Mutating a minibinder against a DUF2867 domain-containing protein

A helical tryptophan, set among leucines and next to a proline, marks this site on a DUF2867 domain-containing protein from Pseudomonadota. The surrounding surface is largely helical and hydrophobic, with several basic side chains. All structures and outcomes here are computed rather than measured, so every effect on binding is a prediction.

Target sequence: MQYSDQFLPQYQFREQHQRQIPATPQRVIIAAEHYRPEQDPFFRKMIQLREWPQRLLERTGCRPTSGHPPFSMDNFTLLERSHNFQLAYGLMGRFWEAGYGLTPVADIDFFTDTHLPGTARLLLTFQALPIDAQVSVLITETRVFCPDSASLKAFTPYWYLIRPVSGMIRRRMLSAIARNVTGG

Starting minibinder, 69 residues: DDDDDDDEEAEKFLEALAELFIEGYRDEGMDDEEIRRAVKRTLGAAIKYFFGRNPRKVLELRAKAEALL

Here is the predicted structure of the unmutated complex.
């Protein structure tokens, strides 16, 4: 069983990346927990561009100048930190919308048990597994579950549009974590 | 008029998006030819996603995107 299965066993969309890091699982997962993607200028540019088309659609009298704080890890809810080598984060919303349509997620029970029509669930996990005494593999996985046909139709083209950038950001994240634990 | 302003902003959006993808692919070690092909695909996908309801606009923007590359 995959670690992610206990939080979101059903999904239509999945992305996984991994990297070997010469450090213990505990050091690797601590670095993953502290990593902030918004510190990467590339990530910030991507977020800015993500909001640009909404300005084009709303130019006729409405501008979202202050209604959308930049997306960040602060929007995620930590669902579980297990044995200092596994992390699970949850997010709920209508991610294809200008403001993401986020629903506050109070805890793991809310994430796993609450059904909201039209609202997608996104799971982000990290798992650091030992390869040998000196090296771990850090595995990160994203899963998205859309609860109905309307949300699935809305999210599907968005998912495929962002896939190349999402992959870049994941690889940049894993590289940064590796540098943080090995340069330390 | 307002349509001309929208066209100019759409072109600026495509230029910014191309720059982001070029930066990302170069950081991953792609050479210039690989980058050009990859960015053409991702710009095409973005044009279809944002402007796909207007086939004439899609054709116009695809031509402008080709000129950027």
């Amino acid at each position: 069983m995959q670690y992610s299965d206990q939080f979101l066993p059903q999904y239509q969309f999945r992305e996984q990346h991994q990297r070997q890091i010469p450090a213990t699982p505990q050091r690797v997962i601590i670095a993953a927990e502290h990593y902030r993607p918004e510190q990467d200028p590339f990530f910030r540019k991507m977020i800015q561009l993500r909001e640009w088309p909404q300005r084009l659609l709303e130019r006729t009298g409405c501008r979202p100048t202050s209604g959308h704080p930049p997306f960040s890890m602060d929007n995620f809810t930590l669902l579980e930190r297990s044995h200092n080598f596994q992390l699970a984060y949850g997010l709920m919303g209508r991610f294809w919308e200008a403001g993401y349509g986020l629903t506050p997620v109070a805890d793991i029970d809310f994430f796993t048990d609450t059904h909201l029509p039209g609202t997608a669930r996104l799971l982000l996990t990290f798992q650091a597994l030992p390869i040998d005494a000196q090296v771990s593999v850090l595995i990160t996985e994203t899963r998205v579950f859309c609860p109905d046909s309307a949300s699935l139709k809305a999210f599907t083209p968005y998912w495929y549009l962002i896939r190349p950038v999402s992959g870049m950001i994941r690889r940049r994240m894993l590289s940064a974590i590796a540098r943080n634990v090995t340069g330390g | 008029d307002d349509d001309d302003d929208d066209d100019e902003e759409a072109e600026k959006f495509l230029e910014a998006l191309a720059e982001l993808f070029i930066e990302g692919y170069r950081d991953e070690g792609m050479d210039d030819e690989e980058i050009r092909r990859a960015v053409k695909r991702t710009l095409g996908a973005a044009i279809k996603y944002f402007f796909g309801r207007n086939p004439r606009k899609v054709l116009e923007l695809r031509a402008k995107a080709e000129a950027l590359l």

On binder helix 1, E9, K12 and F13 gather around target W52, while L20 lies against target F42, K45, M46 and L49. Further along, binder E23, D27 and E28 pair with target K45, R172 and R171, respectively. Helix 2 brings binder Y49 and F50 against target L161. Each trial is compared with the template, the best design so far, and mutations always refer to the binder.

Trial 1, E9->A/Y49->F, scores below the template. Alanine gives up the glutamate's hydrogen bond to target W52 and only grazes W52 and L56. Phenylalanine keeps the tyrosine's packing against target P157, Y158 and L161, while binder E23 and T42 lose contact with target F42 and P164. The cost cannot be assigned to either mutation alone.

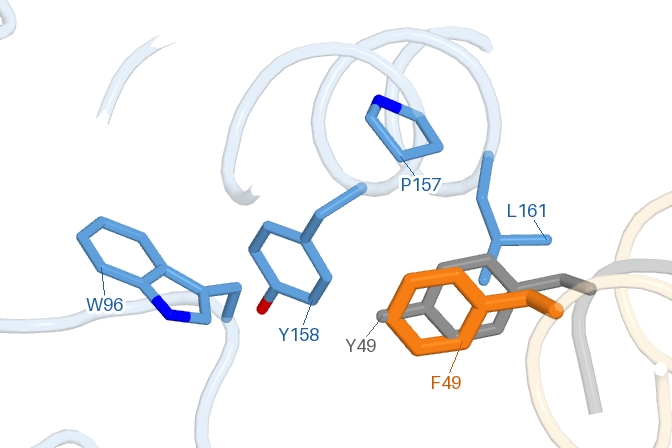
Y49->F beside target W96, P157, Y158 and L161, with the old side chain in gray, the new one in orange and target residues in blue. Throughout, dashed lines are the polar contacts of just the one model drawn; a bond that most other predictions lack is treated as absent in the text.

Trial 2 makes E9->L/L20->E, and predicted binding is far weaker. The binder has no reliable placement, so its new contacts are unknown. Binder L20 normally covers a mostly hydrophobic patch that includes target F42, M46 and L49, where burying a carboxylate is probably costly. Leucine at binder position 9 also cannot supply the hydrogen bond to target W52.

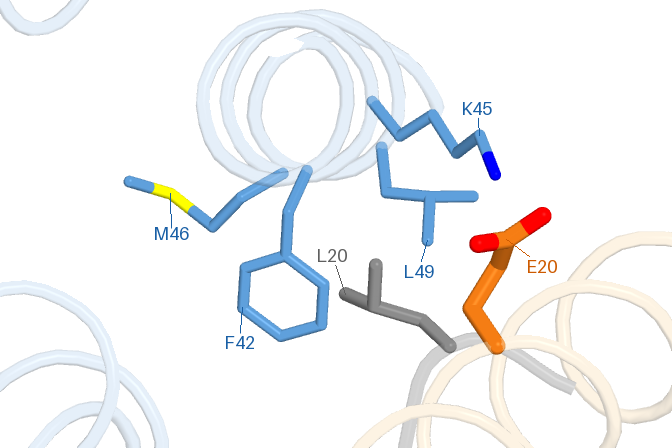
L20E, overlaid on the template's pose, with target F42, K45, M46 and L49.

Trial 3, A16->Y/E23->V/D27->K/F51->E, scores far below the template. No dependable complex emerges. The mutations remove the acidic partners of target K45 and R172, put a large ring where alanine meets target L49, and add a charge near target L56. Any of these could contribute.

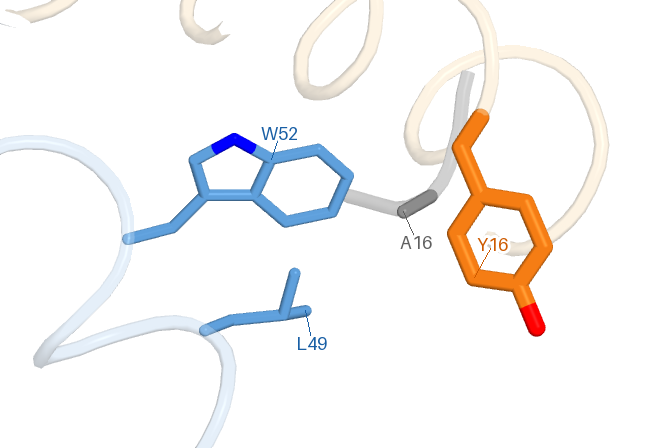
A16->Y, superimposed on the template's pose, near target L49 and W52.

With E9->Y/D27->S/Y49->M/F51->H in trial 4, predicted binding is much weaker. The binder's position is uncertain, leaving only the old contacts as a guide. Serine cannot replace the salt bridge to target R172, and methionine removes the ring lying against target P157, Y158 and L161. The side chains near target W52 and L56 change too, so the cause stays open.

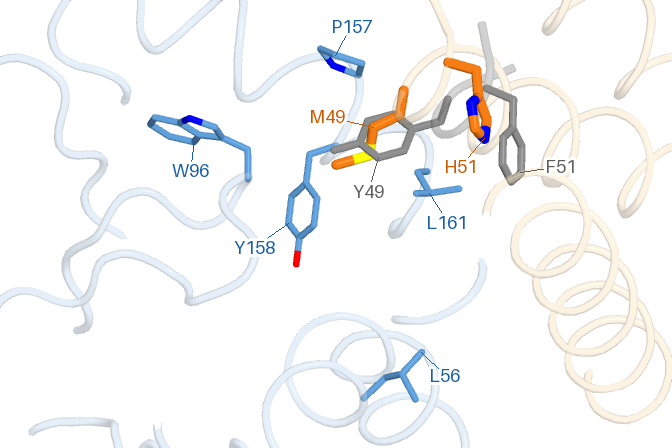
Y49->M/F51->H with target L56, W96, P157, Y158 and L161.

Trial 5, E9->A/F13->W, scores about level with the template, which remains the starting design. Tryptophan keeps the phenylalanine's packing against target L49 and W52 and adds a hydrogen bond to the L49 backbone. Alanine still touches target W52 but cannot hydrogen-bond to it. Elsewhere, binder Y49 gains a hydrogen bond to the backbone of target W96, and binder E23 loses its salt bridge to target K45. Gains and losses may cancel.

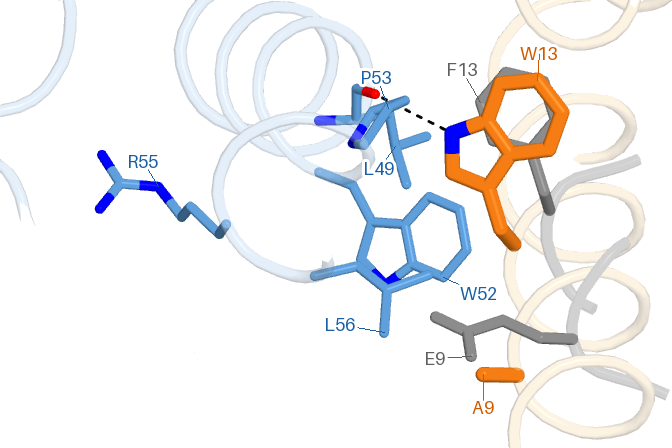
E9->A/F13->W among target L49, W52, P53, R55 and L56.

Trial 6 makes F21->M/A45->R, and predicted binding is stronger. Where phenylalanine rests against target V165, methionine reaches M46 and M168 as well, perhaps because a flexible chain follows this hydrophobic surface better than a rigid ring. On helix 2, an alanine that hardly reaches target L161 becomes an arginine lying against target Y160. Either mutation could account for the gain, and both enter the template.

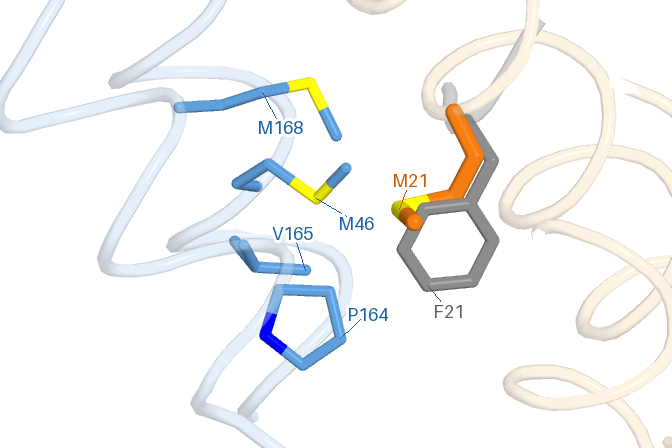
F21->M with target M46, P164, V165 and M168.

Trial 7, K12->A/L17->D/L20->R/E23->Q, scores far below the new template. The binder cannot be placed with confidence. Binder L17 and L20 both contact target L49 in the template, so charging them probably disrupts the hydrophobic face of helix 1. Shortening binder K12, which lies against target W52, may add to the loss.

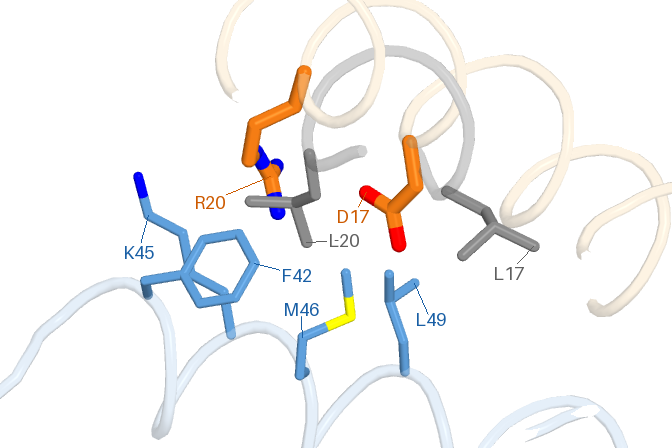
L17->D/L20->R, overlaid on the template's pose, with target F42, K45, M46 and L49.

Trial 8, F13->W/L20->V/D27->E/Y49->F, scores above the template. Tryptophan again hydrogen-bonds to the backbone of target L49, using an indole NH that phenylalanine lacks, and retains packing against L49, W52 and P53. Valine covers the same target residues as leucine, and glutamate preserves the salt bridge to target R172. The ring at binder position 49 trades target P157 for W96 while keeping Y158 and L161.

Nearby, binder F51 gains target P53, and binder F50 leaves target L57 and L161. These conservative mutations may refine the fit together, though none is tested alone. All four are carried forward.

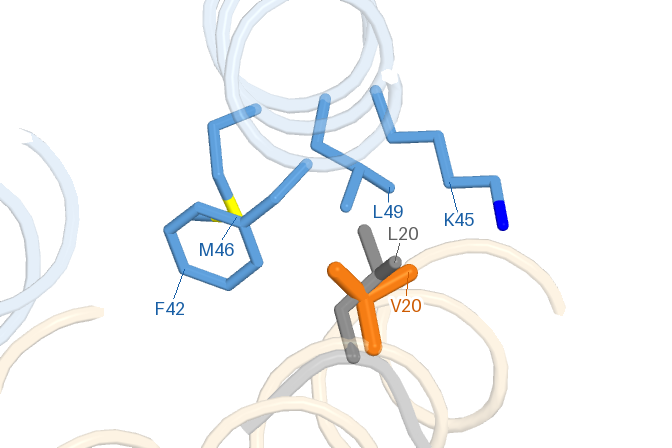
L20->V against target F42, K45, M46 and L49.

In trial 9, D6->Q/A16->S/Y25->F/F50->Y leaves predicted binding about the same. Glutamine exchanges a salt bridge with target R59 for packing against L56. Phenylalanine at binder position 25 adds target F42 and P164 to its M168 contact, while positions 16 and 50 keep their partners. Binder E28 shifts from target R171 to R172 and S175. The rearrangement brings no clear advantage, and the template stands.

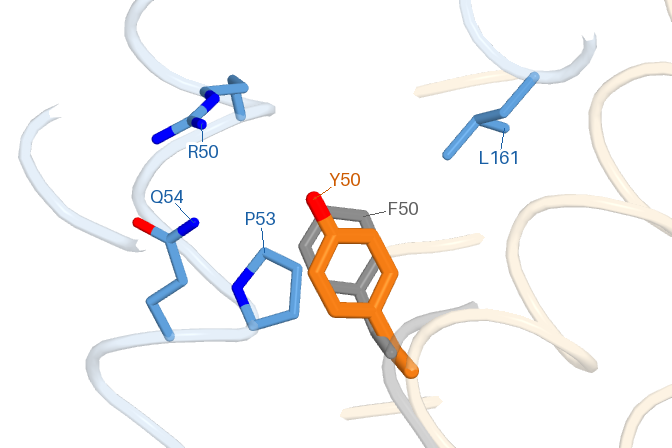
F50->Y near target R50, P53, Q54 and L161.

Trial 10, G24->S/F50->M, scores far below the template. Serine gains packing against target F42 and a hydrogen bond to R172, and methionine contacts target L56 in place of P53. However, binder K12, V20 and M21 lose target W52, L49 and M46, respectively. Adding a side chain at the glycine may unseat helix 1, although losing the ring on helix 2 could also be responsible.

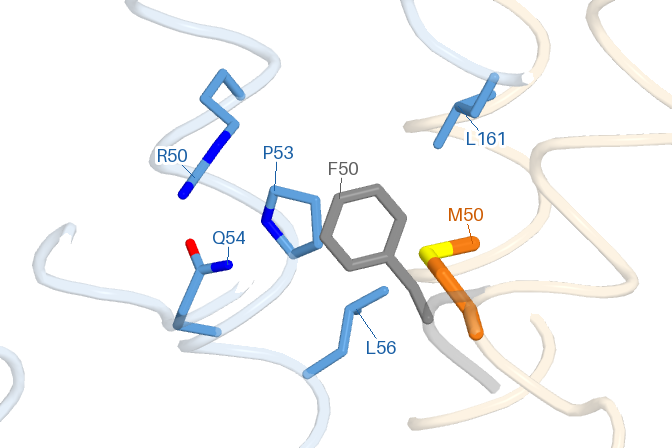
F50->M with target R50, P53, Q54, L56 and L161.

With E9->R/L17->E in trial 11, predicted binding is far weaker. Arginine finds no lasting partner, whereas the original glutamate engages target W52 and L56. At binder position 17, the new glutamate gives up leucine's packing against target M46 and L49, as might be expected of a charge facing nonpolar side chains. Binder V20 and M21 also leave target M46, suggesting that the helix shifts.

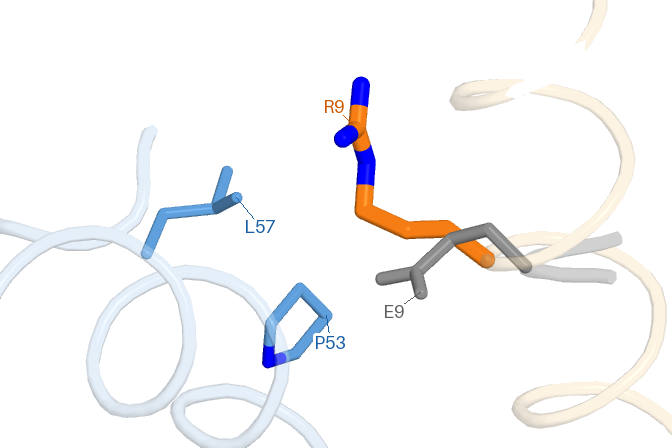
E9->R, with the old binder overlaid on the new pose, near target P53 and L57.

Trial 12, M21->Q/E27->D, scores below the template. Glutamine keeps target V165 but loses M46 and M168, and binder R45 no longer packs against target Y160. Aspartate still pairs with target R172. The polar amide in a methionine-lined patch is therefore the likelier cause, though the two mutations are not separated.

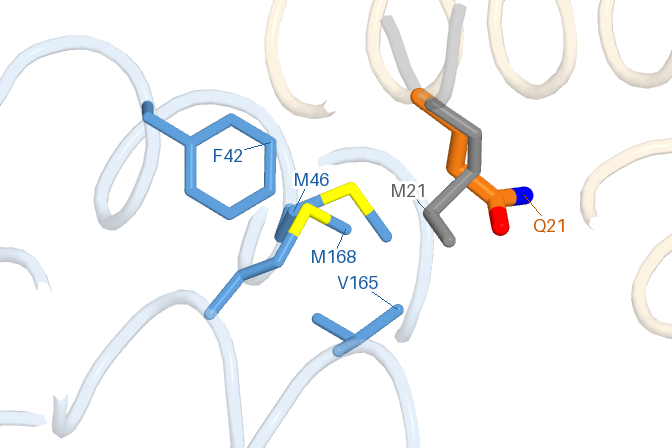
M21->Q among target F42, M46, V165 and M168.

Trial 13 makes E9->L/E28->D, and predicted binding is much weaker. Leucine retains target L56 but loses both packing and hydrogen bonding with W52, which also loses binder K12. The shorter aspartate keeps the salt bridge to target R171 without reaching M168. Loosening both ends of helix 1 at once may explain the size of the drop.

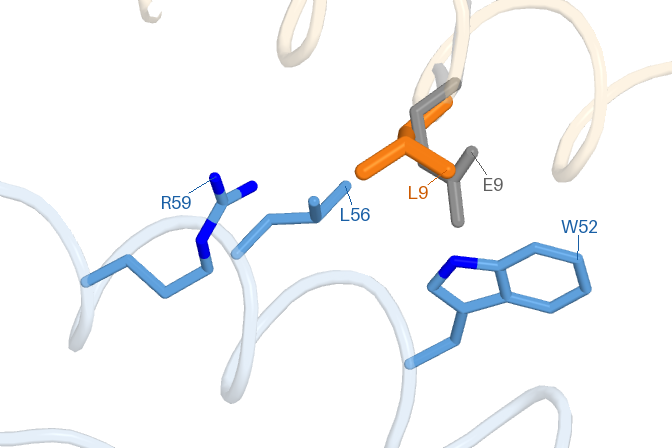
E9->L beside target W52, L56 and R59.

Trial 14, D5->E/R56->A, scores about the same as the template and is not kept. These binder positions, on helices 1 and 3, make no persistent contact with the target before or after mutation, which fits the outcome. Binder F50 picks up target Q54 without evident benefit.

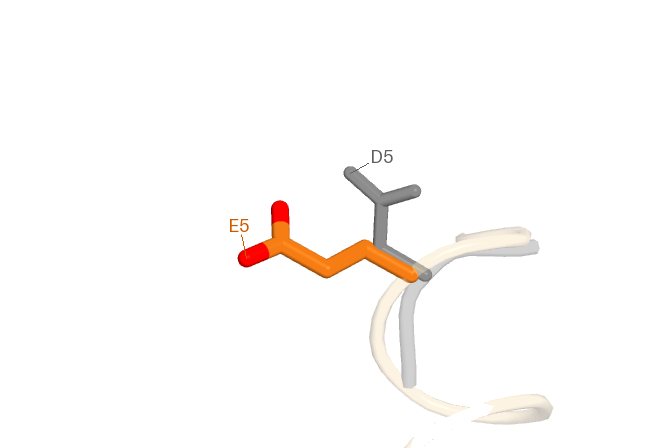
D5->E, with no target residue close enough to draw.

In trial 15, E9->A/T42->F leaves predicted binding essentially unchanged. On helix 2, threonine only brushes target L161 and P164, whereas phenylalanine packs against both and against V165. Meanwhile, alanine largely releases target W52 and L56, and binder D6, K12 and W13 lose target R59, W52 and P53, respectively. The two regions could offset each other, and the template stays.

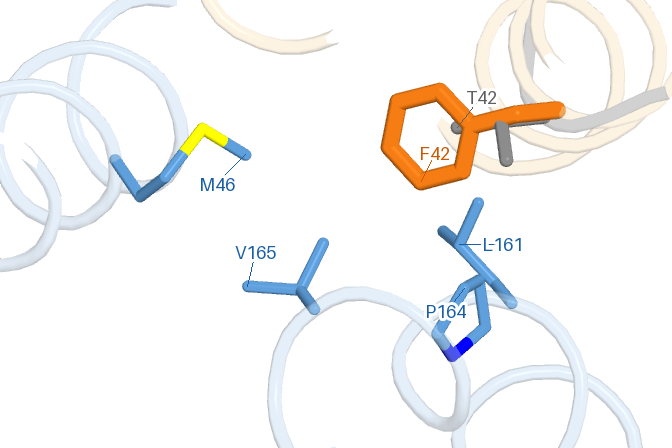
T42->F with target M46, L161, P164 and V165.

Trial 16, D31->S/T42->F, also scores about level with the template and is set aside. Binder position 31 lies in a loop and has no stable target contact in either form. The new ring again meets target L161, P164 and V165, while binder R45 loses its packing against target Y160. Even with binder E9 present, the added packing yields no net predicted gain.

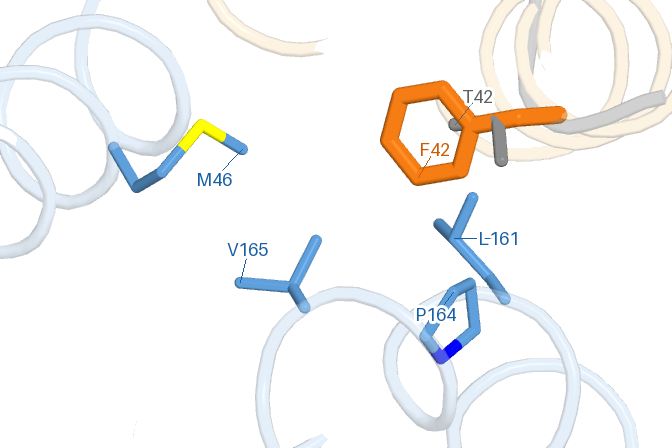
T42->F in the D31->S/T42->F variant, beside target M46, L161, P164 and V165.

Trial 17 makes E9->Y/E27->P/E28->K/R45->G, and predicted binding is far weaker. No trustworthy pose remains. The mutations remove the acids facing target R171 and R172, replace the glutamate at target W52, and delete the arginine side chain that hydrogen-bonds to the backbone of target Y160. Proline and glycine may also destabilize the binder's helices.

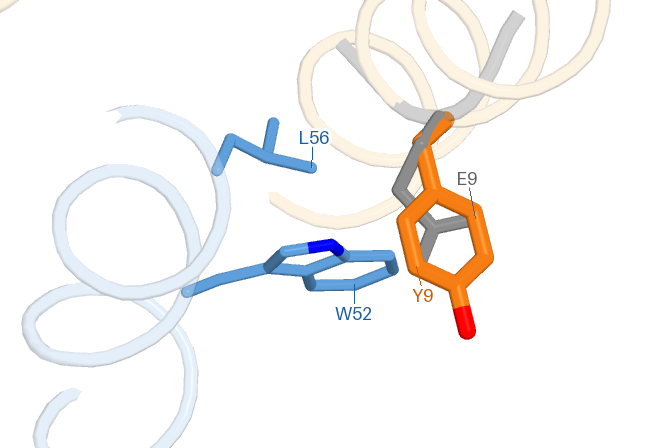
E9->Y, superimposed on the template's pose, near target W52 and L56.

The best design overall comes from trial 8 and carries F13->W/L20->V/F21->M/D27->E/A45->R/Y49->F. It scores far above the starting design, and its interface is predicted with confidence.

Final sequence: DDDDDDDEEAEKWLEALAEVMIEGYREEGMDDEEIRRAVKRTLGRAIKFFFGRNPRKVLELRAKAEALL

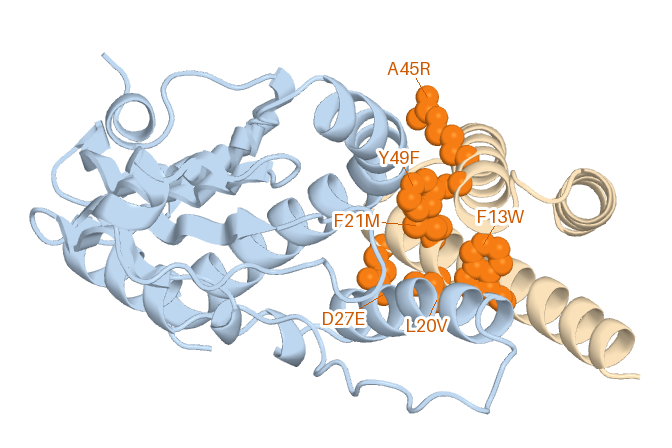
The final complex, with the target in pale blue, the binder in pale orange and side chains that differ from the start as orange spheres.

The predictions favor a continuous hydrophobic face on binder helix 1. It has tryptophan at 13 against target L49, W52 and P53, aliphatic side chains at 17 and 20 over target M46 and L49, and methionine at 21 spanning target M46, V165 and M168. Acids at binder positions 6, 23, 27 and 28 meet target R59, K45, R172 and R171, while binder E9 and K12 flank target W52. On helix 2, the favored design places arginine at 45 against target Y160 and aromatic rings at 49 to 51 against target W96, Y158, L161, P53 and L56.

Because the mutations come in groups, preferences at single positions remain inferences. The predictions disfavor variants that charge binder positions 17 or 20, make 21 polar, remove the acid at 27, or combine serine at 24 with methionine at 50. At binder position 9, alanine is sometimes tolerated, but every variant carrying leucine, tyrosine or arginine scores far lower, leaving glutamate as the best-supported partner for target W52.